# Designing a nanobody against methylated-DNA--[protein]-cysteine S-methyltransferase

Target sequence: MNFYQTVYALARQIPRGRVATYGQLALLAGSPRASRVVGGAMRRCPAGAGVPCHRVVGREGRLAPEGTFGPLDEQRLLLEAEGIEITPDRRVDLQKYRWDGTLKTE

Starting nanobody, numbered sequentially along the chain: DVQLVESGGGLVQPGGSLRLSCAASGFISSLSLMGWFRQAPGKEREFIGAIRWKSGKPFYAVSEKGRFTISRDNSKNTLYLQMNSLRPEDTAVYYCAAEKSGDYGYDSFSYWGQGTLVTVSS

Predicted complex (target, then binder):
Amino acid sequence: MNFYQTVYALARQIPRGRVATYGQLALLAGSPRASRVVGGAMRRCPAGAGVPCHRVVGREGRLAPEGTFGPLDEQRLLLEAEGIEITPDRRVDLQKYRWDGTLKTE
Amino acid sequence: DVQLVESGGGLVQPGGSLRLSCAASGFISSLSLMGWFRQAPGKEREFIGAIRWKSGKPFYAVSEKGRFTISRDNSKNTLYLQMNSLRPEDTAVYYCAAEKSGDYGYDSFSYWGQGTLVTVSS
């Protein structure tokens, strides 16, 4: 399984209403220095494959730039639909919403 | 202002077990993660797992298949790595590391121990 496939599989494990950072996914994928590559995978998220790439945010909870997930602010809209509060400067409070990182063992 | 010191490395035969310790001192109340990395000769440093300081709950890299267990002594600022069923491929320098930011990114791990060598060889 290639690195992008591993990252998308990890992203699928983020529960609705929770977020993970690019760095968190890079750690879990076993490539701790690969946060930029994780960011690239999120920007290339396959439409219609059921990967919740909108639940992945940057350092300090920063959302991806507007336009990353479509022509509107789709990441904000999708996260707000899950009950996640987004600050005016486009951040998620990681103390409140971070996924605990526990992987399913089977 | 946080210092980490690993101990417990050494020579062990294949199939054996070893427990590593990482003693933390200094201003540790604001840590977010404390965990274990390793680096085999000629290879990139890899993440093994970490404990979330707030909850005490461990998590592991996806490649980890249950041979290694991370725990913490609640009465002491000591992190443990229990390694079982050791193989020659586990030969590496093992590092304890910690971060405060909550970003969980590799670059956020600002505090590192000196490393302890584990050699698995017959």
């Amino acid at each position: 399984m290639n690195f992008y496939q591993t990252v998308y599989a990890l992203a699928r494990q983020i529960p609705r209403g929770r977020v993970a950072t690019y760095g968190q996914l890079a750690l879990l994928a076993g490539s701790p220095r690969a946060s930029r590559v994780v960011g690239g995978a999120m920007r290339r998220c396959p439409a219609g494959a059921g990967v919740p790439c909108h639940r992945v945010v940057g350092r300090e909870g920063r959302l991806a730039p507007e336009g990353t997930f479509g022509p509107l602010d789709e990441q904000r809209l999708l996260l707000e639909a899950e009950g996640i509060e987004i600050t005016p400067d486009r951040r998620v409070d990681l103390q409140k919403y971070r996924w605990d990182g526990t992987l399913k063992t089977e | 202002d946080v210092q980490l010191v690993e101990s417990g490395g050494g020579l062990v035969q294949p199939g054996g077990s070893l427990r590593l310790s990482c003693a933390a001192s200094g201003f540790i109340s604001s840590l977010s993660l404390m965990g274990w990395f390793r680096q085999a000769p000629g290879k990139e440093r890899e993440f093994i797992g970490a404990i979330r300081w707030k909850s005490g709950k461990p998590f592991y890299a996806v490649s980890e298949k249950g041979r290694f267990t991370i725990s913490r002594d609640n009465s002491k600022n000591t992190l443990y790595l229990q390694m079982n069923s050791l193989r020659p491929e586990d030969t590496a320098v093992y590092y304890c590391a910690a971060e405060k930011s909550g970003d969980y990114g590799y670059d956020s791990f600002s505090y590192w121990g000196q490393g302890t060598l584990v050699t698995v060889s017959s």

All structures and outcomes here are computed predictions, and none has been checked by experiment.

## Tyr106Asp/Phe109Ile

Is predicted binding worse or better with Tyr106Asp/Phe109Ile?

Result: Far worse. In the parent, here the starting design, CDR3 residue Tyr106 rests on target Pro32 and Arg33 and hydrogen-bonds to the latter, while the binder's Phe109 covers target Leu27. The variant has no reliable pose, suggesting that at least one ring matters.

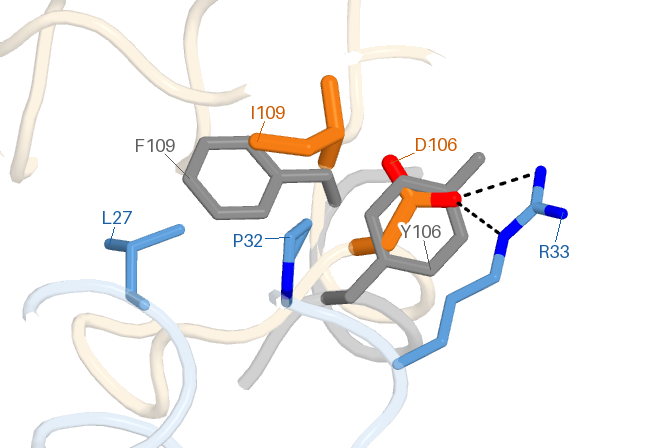
Tyr106Asp/Phe109Ile near target Leu27, Pro32 and Arg33, with old side chains gray, new ones orange and target residues blue. Throughout, dashed lines are the polar contacts of just the one model drawn; some don't hold up in repeat predictions, and the text doesn't count them.

## Phe59His/Gly102Trp

Is Phe59His/Gly102Trp likely to strengthen binding?

Result: No, it is predicted to weaken it greatly. The parent's CDR2 Phe59 lies against target Leu28, and its CDR3 Gly102 backbone hydrogen-bonds to target Arg98. No convincing complex emerges, perhaps because histidine is too polar for leucine or tryptophan too bulky.

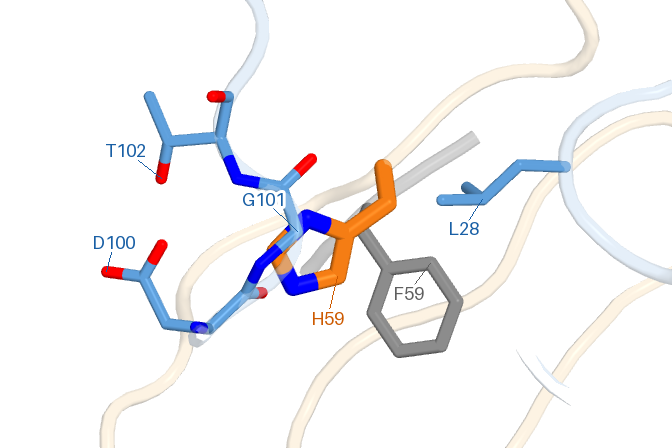
Phe59His with target Leu28, Asp100, Gly101 and Thr102.

## Leu33Ala/Gly102Ser/Tyr106Phe

Is it true that Leu33Ala/Gly102Ser/Tyr106Phe would leave binding unaffected?

Result: No, modelled binding drops. The binder shifts: its Ser102 lacks the backbone bond to target Arg98, and its Phe106 meets that arginine instead of target Pro32 and Arg33. CDR1 position 33 has no lasting contact either way. The missing tyrosine hydroxyl may contribute, but its effect is not isolated.

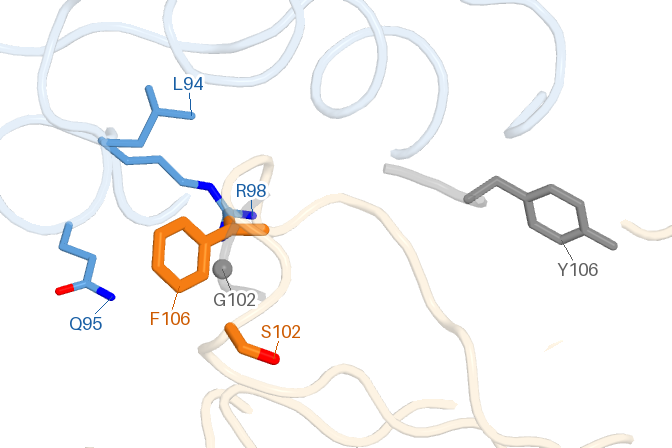
Tyr106Phe and Gly102Ser near target Leu94, Gln95 and Arg98, with the parent overlaid on the new pose.

## Arg52Tyr/Lys54Leu

Could Arg52Tyr/Lys54Leu, both in CDR2, give the binder a tighter hold?

Result: No, the predicted hold is looser. The binder's Tyr52 keeps arginine's contact with target Asp100 and adds hydrogen bonds to the backbone of target Asp100 and Gly101, while binder position 54 stays unengaged. These contacts do not explain the decline.

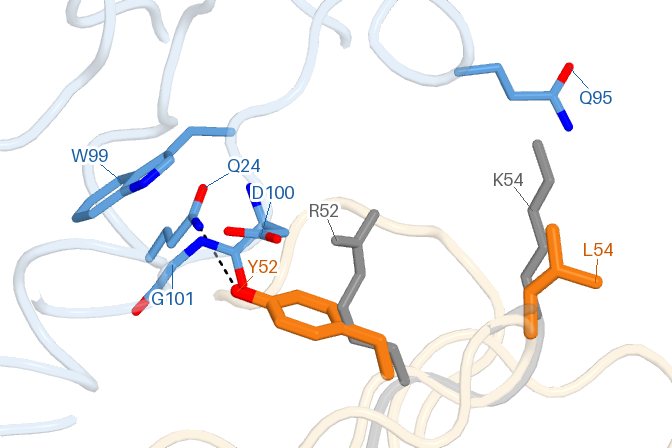
Arg52Tyr/Lys54Leu with target Trp99, Asp100 and Gly101.

## Arg52Ile/Gly105Phe/Tyr106Phe

Where does Arg52Ile/Gly105Phe/Tyr106Phe stand relative to the parent?

Result: Far behind in predicted binding, with no dependable pose. The parent's Gly105 in CDR3 only grazes target Gly23, and a ring may not fit there. The binder also gives up an arginine beside target Asp100 and a hydroxyl near target Arg33, so the cause is uncertain.

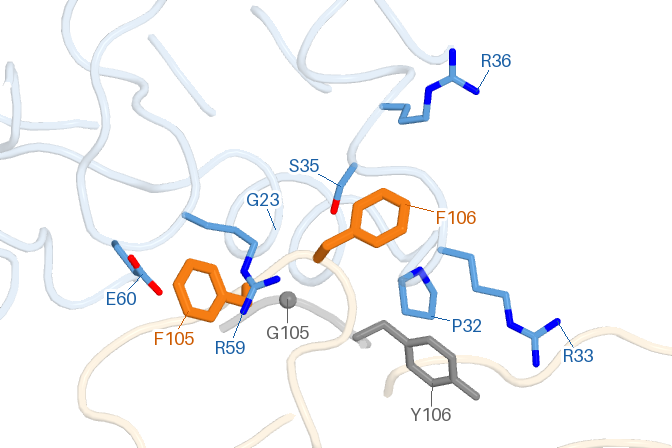
Tyr106Phe and Gly105Phe, overlaid on the parent's pose, near target Gly23, Pro32 and Arg33.

## Glu99Ile/Tyr106Phe/Ser110Asp

How does Glu99Ile/Tyr106Phe/Ser110Asp affect recognition of the target?

Result: Predicted recognition suffers. The binder's Phe106 leaves target Pro32 and Arg33 for Gly23, Gln24 and Leu27, and its Gly102 and Tyr104 let go of target Arg98 and Gln24, respectively. CDR3 positions 99 and 110 make no stable contact before or after. Again the ring moves without its hydroxyl, which may help position the loop.

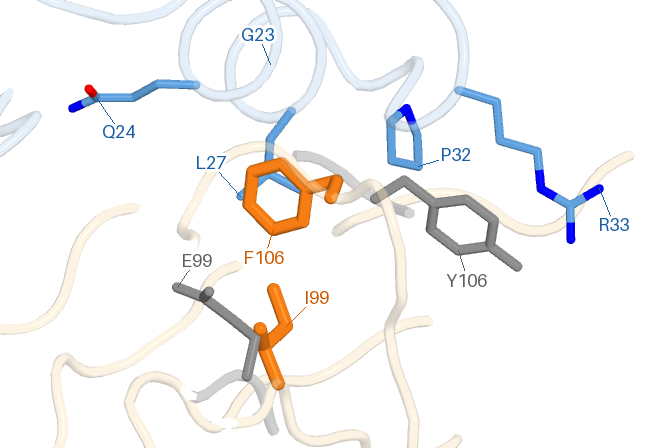
Tyr106Phe and Glu99Ile with target Gly23, Gln24, Leu27, Pro32 and Arg33.

## Gly105Phe/Tyr106Leu/Phe109Met

Is binding expected to be worse or better with Gly105Phe/Tyr106Leu/Phe109Met?

Result: Far worse, and the binder cannot be placed reliably. Aliphatic side chains replace the rings that meet target Pro32, Arg33 and Leu27, while bulk arrives where glycine brushed target Gly23. Lost flat surfaces or crowding could be responsible.

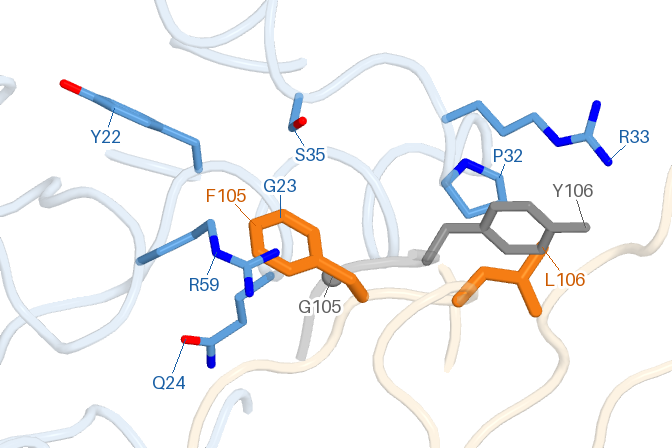
Gly105Phe and Tyr106Leu near target Gly23, Pro32 and Arg33.

## Tyr104Asn/Phe109Arg

Is Tyr104Asn/Phe109Arg likely to make binding stronger?

Result: No, much weaker binding is predicted. The parent's Tyr104 in CDR3 sits against target Gln24 and Arg98, which the shorter asparagine may struggle to span. A charged arginine also seems a poor partner for target Leu27. Without a trustworthy pose, both remain inferences.

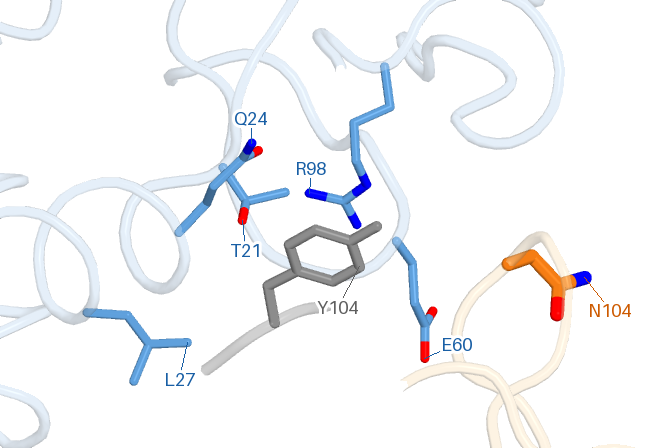
Tyr104Asn, overlaid on the parent's pose, near target Gln24 and Arg98.

## Asp103Ser/Tyr104Asn/Tyr106Glu

Would Asp103Ser/Tyr104Asn/Tyr106Glu leave binding unchanged?

Result: No, computed binding falls. The parent's Asp103 forms a salt bridge with target Arg59 and hydrogen-bonds to target Thr21 and Glu60, whereas serine only skims the surface. The pose shifts, putting binder Asn104 on target Glu60 and binder Glu106 on target Arg59. These polar contacts apparently fail to replace the original CDR3 arrangement.

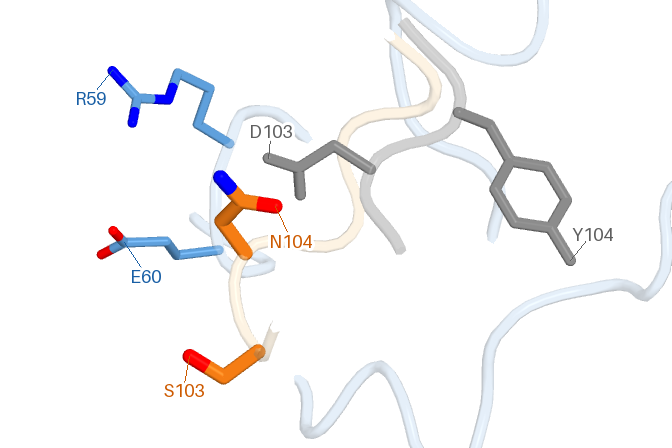
Tyr104Asn and Asp103Ser near target Arg59 and Glu60, with the parent overlaid on the new pose.

## Arg52Asn/Gly105Ser/Asp107Glu

Could Arg52Asn/Gly105Ser/Asp107Glu tighten the hold on the target?

Result: Yes, the predicted hold is tighter, and this variant becomes the parent. The binder's Asn52 gives up contact with target Asp100, its Ser105 lightly brushes target Gly23, Ser35 and Arg59, and its position 107 still has no steady partner. The contacts leave the gain unexplained.

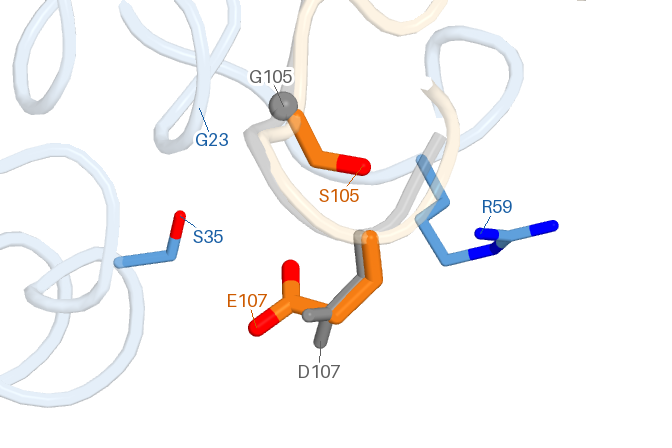
Gly105Ser and Asp107Glu with target Gly23, Ser35 and Arg59.

## Leu33Ala/Ser105Gly

Where does Leu33Ala/Ser105Gly stand against this new parent?

Result: Ahead in predicted binding, so both substitutions carry forward. The binder's Ala33 loses a faint touch on target Leu27, and its restored Gly105 grazes target Gly23 and Gln24. Framework Phe37 leaves target Pro32, but binder Tyr104 gains a hydrogen bond to target Arg98. Smaller side chains may let CDR3 settle better.

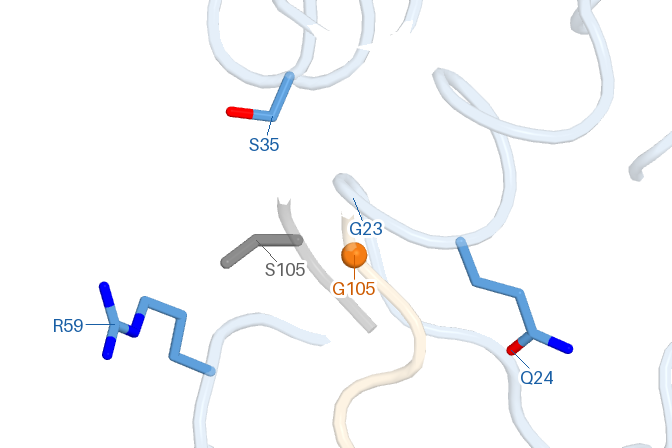
Ser105Gly near target Gly23, Gln24, Ser35 and Arg59.

## Gly102Ser/Ser108Tyr/Ser110Asn

What does Gly102Ser/Ser108Tyr/Ser110Asn do to recognition?

Result: Modelled recognition suffers, and the parent stays. The binder's Ser102 keeps the backbone bond to target Arg98 and adds contact with target Leu94. Its previously unengaged position 108 now hydrogen-bonds to target Arg59, which loses its salt bridge with binder Asp103. Binder position 110 stays free, and this mixed exchange identifies no clear cause.

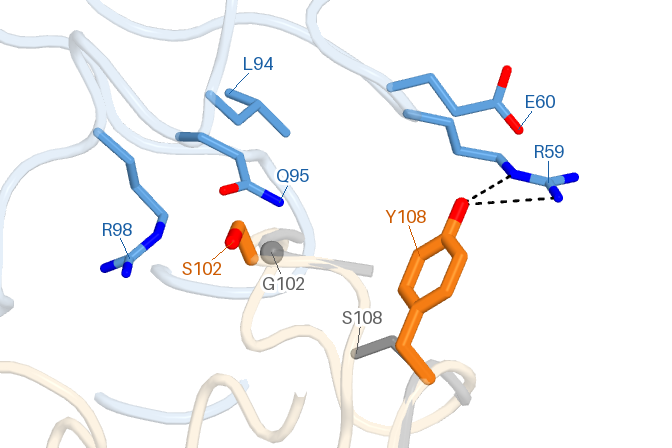
Gly102Ser and Ser108Tyr with target Arg59, Leu94 and Arg98.

## Glu99Thr/Ser108Tyr/Ser110Asn

Is predicted binding worse or better with Glu99Thr/Ser108Tyr/Ser110Asn?

Result: Better, making this the parent. The binder's Tyr108 reaches target Glu60 with both packing and a hydrogen bond. Its Asp103 again loses target Arg59, but now engages target Thr21 more fully. The previous variant shares two of these substitutions, so the difference lies in adding Glu99Thr, which makes no steady contact, in keeping Gly102, or both.

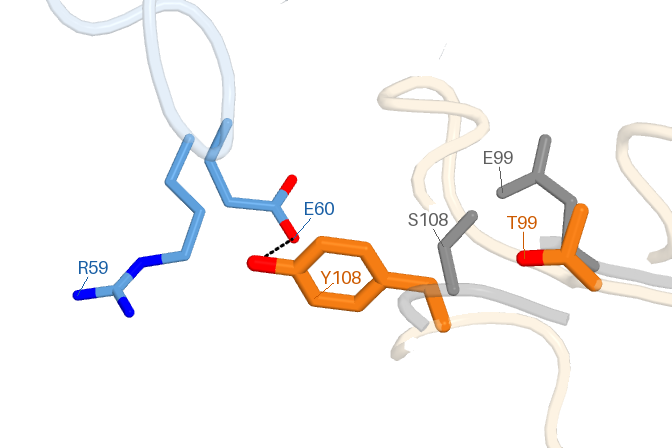
Ser108Tyr and Glu99Thr with target Arg59 and Glu60.

## Lys57Val/Gly102Val/Tyr106Thr

Is Lys57Val/Gly102Val/Tyr106Thr likely to strengthen binding?

Result: No, predicted binding weakens sharply. Valine cannot keep the salt bridge from CDR2 Lys57 to target Asp100. The binder's short Thr106 holds target Pro32 but not Arg33, and its Tyr108 loses target Glu60. These losses seem to outweigh the new packing of binder Val102 against target Leu94 and Gln95.

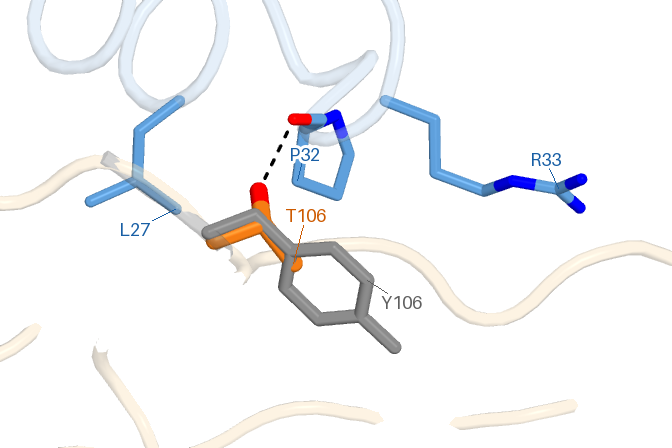
Tyr106Thr near target Leu27, Pro32 and Arg33.

## Asn52Ala/Tyr104Gln

Is it true that Asn52Ala/Tyr104Gln would make no difference to binding?

Result: No, computed binding drops steeply. The binder's Gln104 still contacts and hydrogen-bonds to target Arg98, but lacks tyrosine's packing against target Gln24. Binder position 52 loses only a glancing touch on target Arg98, so the missing ring is the likelier cause, though the two are not separated.

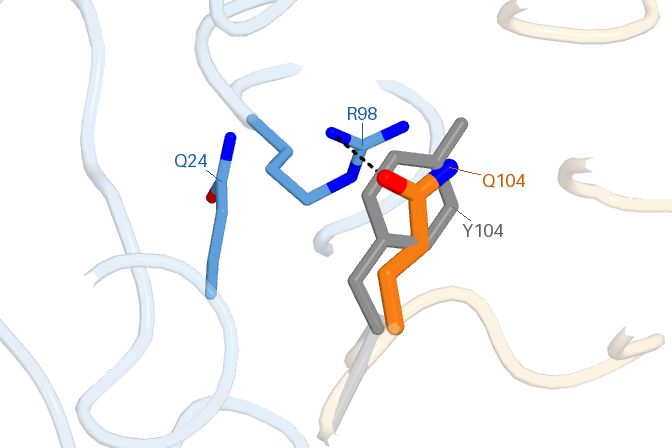
Tyr104Gln with target Gln24 and Arg98.

## Asn52Leu/Tyr104Asn/Tyr106Phe

Could Asn52Leu/Tyr104Asn/Tyr106Phe give a firmer hold?

Result: No, a far looser hold is predicted, with no credible pose. The binder loses both the ring spanning target Gln24 and Arg98 and the hydroxyl near target Arg33, while its position 52 turns hydrophobic. This fits a role for the tyrosines without isolating either.

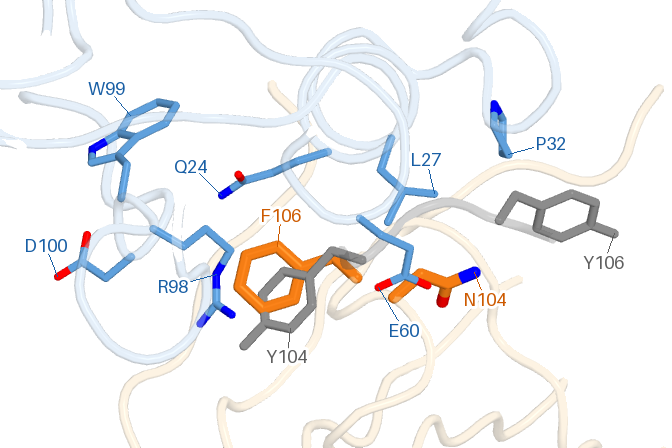
Tyr106Phe and Tyr104Asn, overlaid on the parent's pose, near target Gln24, Pro32 and Arg98.

## Ser55Thr/Gly102Ser

Where does Ser55Thr/Gly102Ser stand relative to the parent?

Result: Ahead in predicted binding, and both substitutions are kept. The binder's Ser102 adds contact with target Leu94 while preserving the backbone bond to target Arg98, and framework Glu44 gains a salt bridge with target Arg33. CDR2 position 55 remains unengaged. Gly102Ser also appears in two losing variants, so any benefit probably depends on context.

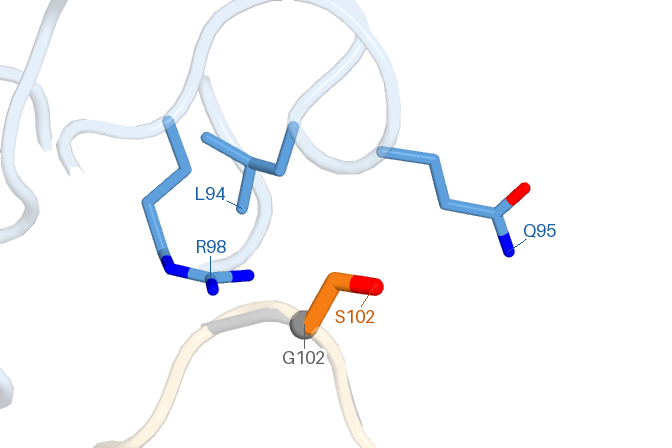
Gly102Ser near target Leu94, Gln95 and Arg98.

## What this target wants from a binder

The best design combines Leu33Ala/Arg52Asn/Ser55Thr/Glu99Thr/Gly102Ser/Asp107Glu/Ser108Tyr/Ser110Asn. Its interface is confidently modelled, and its predicted binding is far better than the starting design's.

Final sequence: DVQLVESGGGLVQPGGSLRLSCAASGFISSLSAMGWFRQAPGKEREFIGAINWKTGKPFYAVSEKGRFTISRDNSKNTLYLQMNSLRPEDTAVYYCAATKSSDYGYEYFNYWGQGTLVTVSS

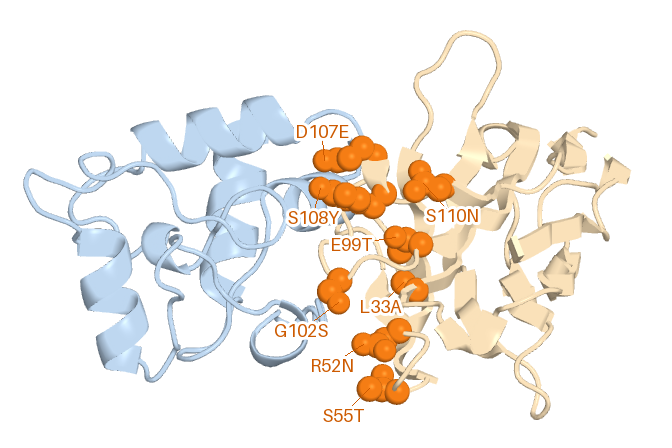
The final complex, with the target pale blue, the binder pale orange and side chains that differ from the start as orange spheres.

The predictions favor an aromatic CDR3, with tyrosine at 104 against target Gln24 and Arg98, at 106 against target Pro32 and Arg33, and at 108 against target Arg59 and Glu60. Around these, they favor small residues at binder positions 102 and 105, Asp103 hydrogen-bonding to target Thr21, and Glu107, which pairs with target Arg59 in the final model.

They also favor hydrophobic cover for target Leu27 from binder Phe37, Phe47 and Phe109, with framework Val62 against target Leu10, Ala29 and Leu103. Binder Lys57 and Glu44 supply opposite charges to target Asp100 and Arg33, respectively.

The predictions argue against replacing the binder's Tyr104, Tyr106 or Phe109, or putting bulky residues at its positions 102 and 105. Every such variant falls behind its parent, although each carries other substitutions too.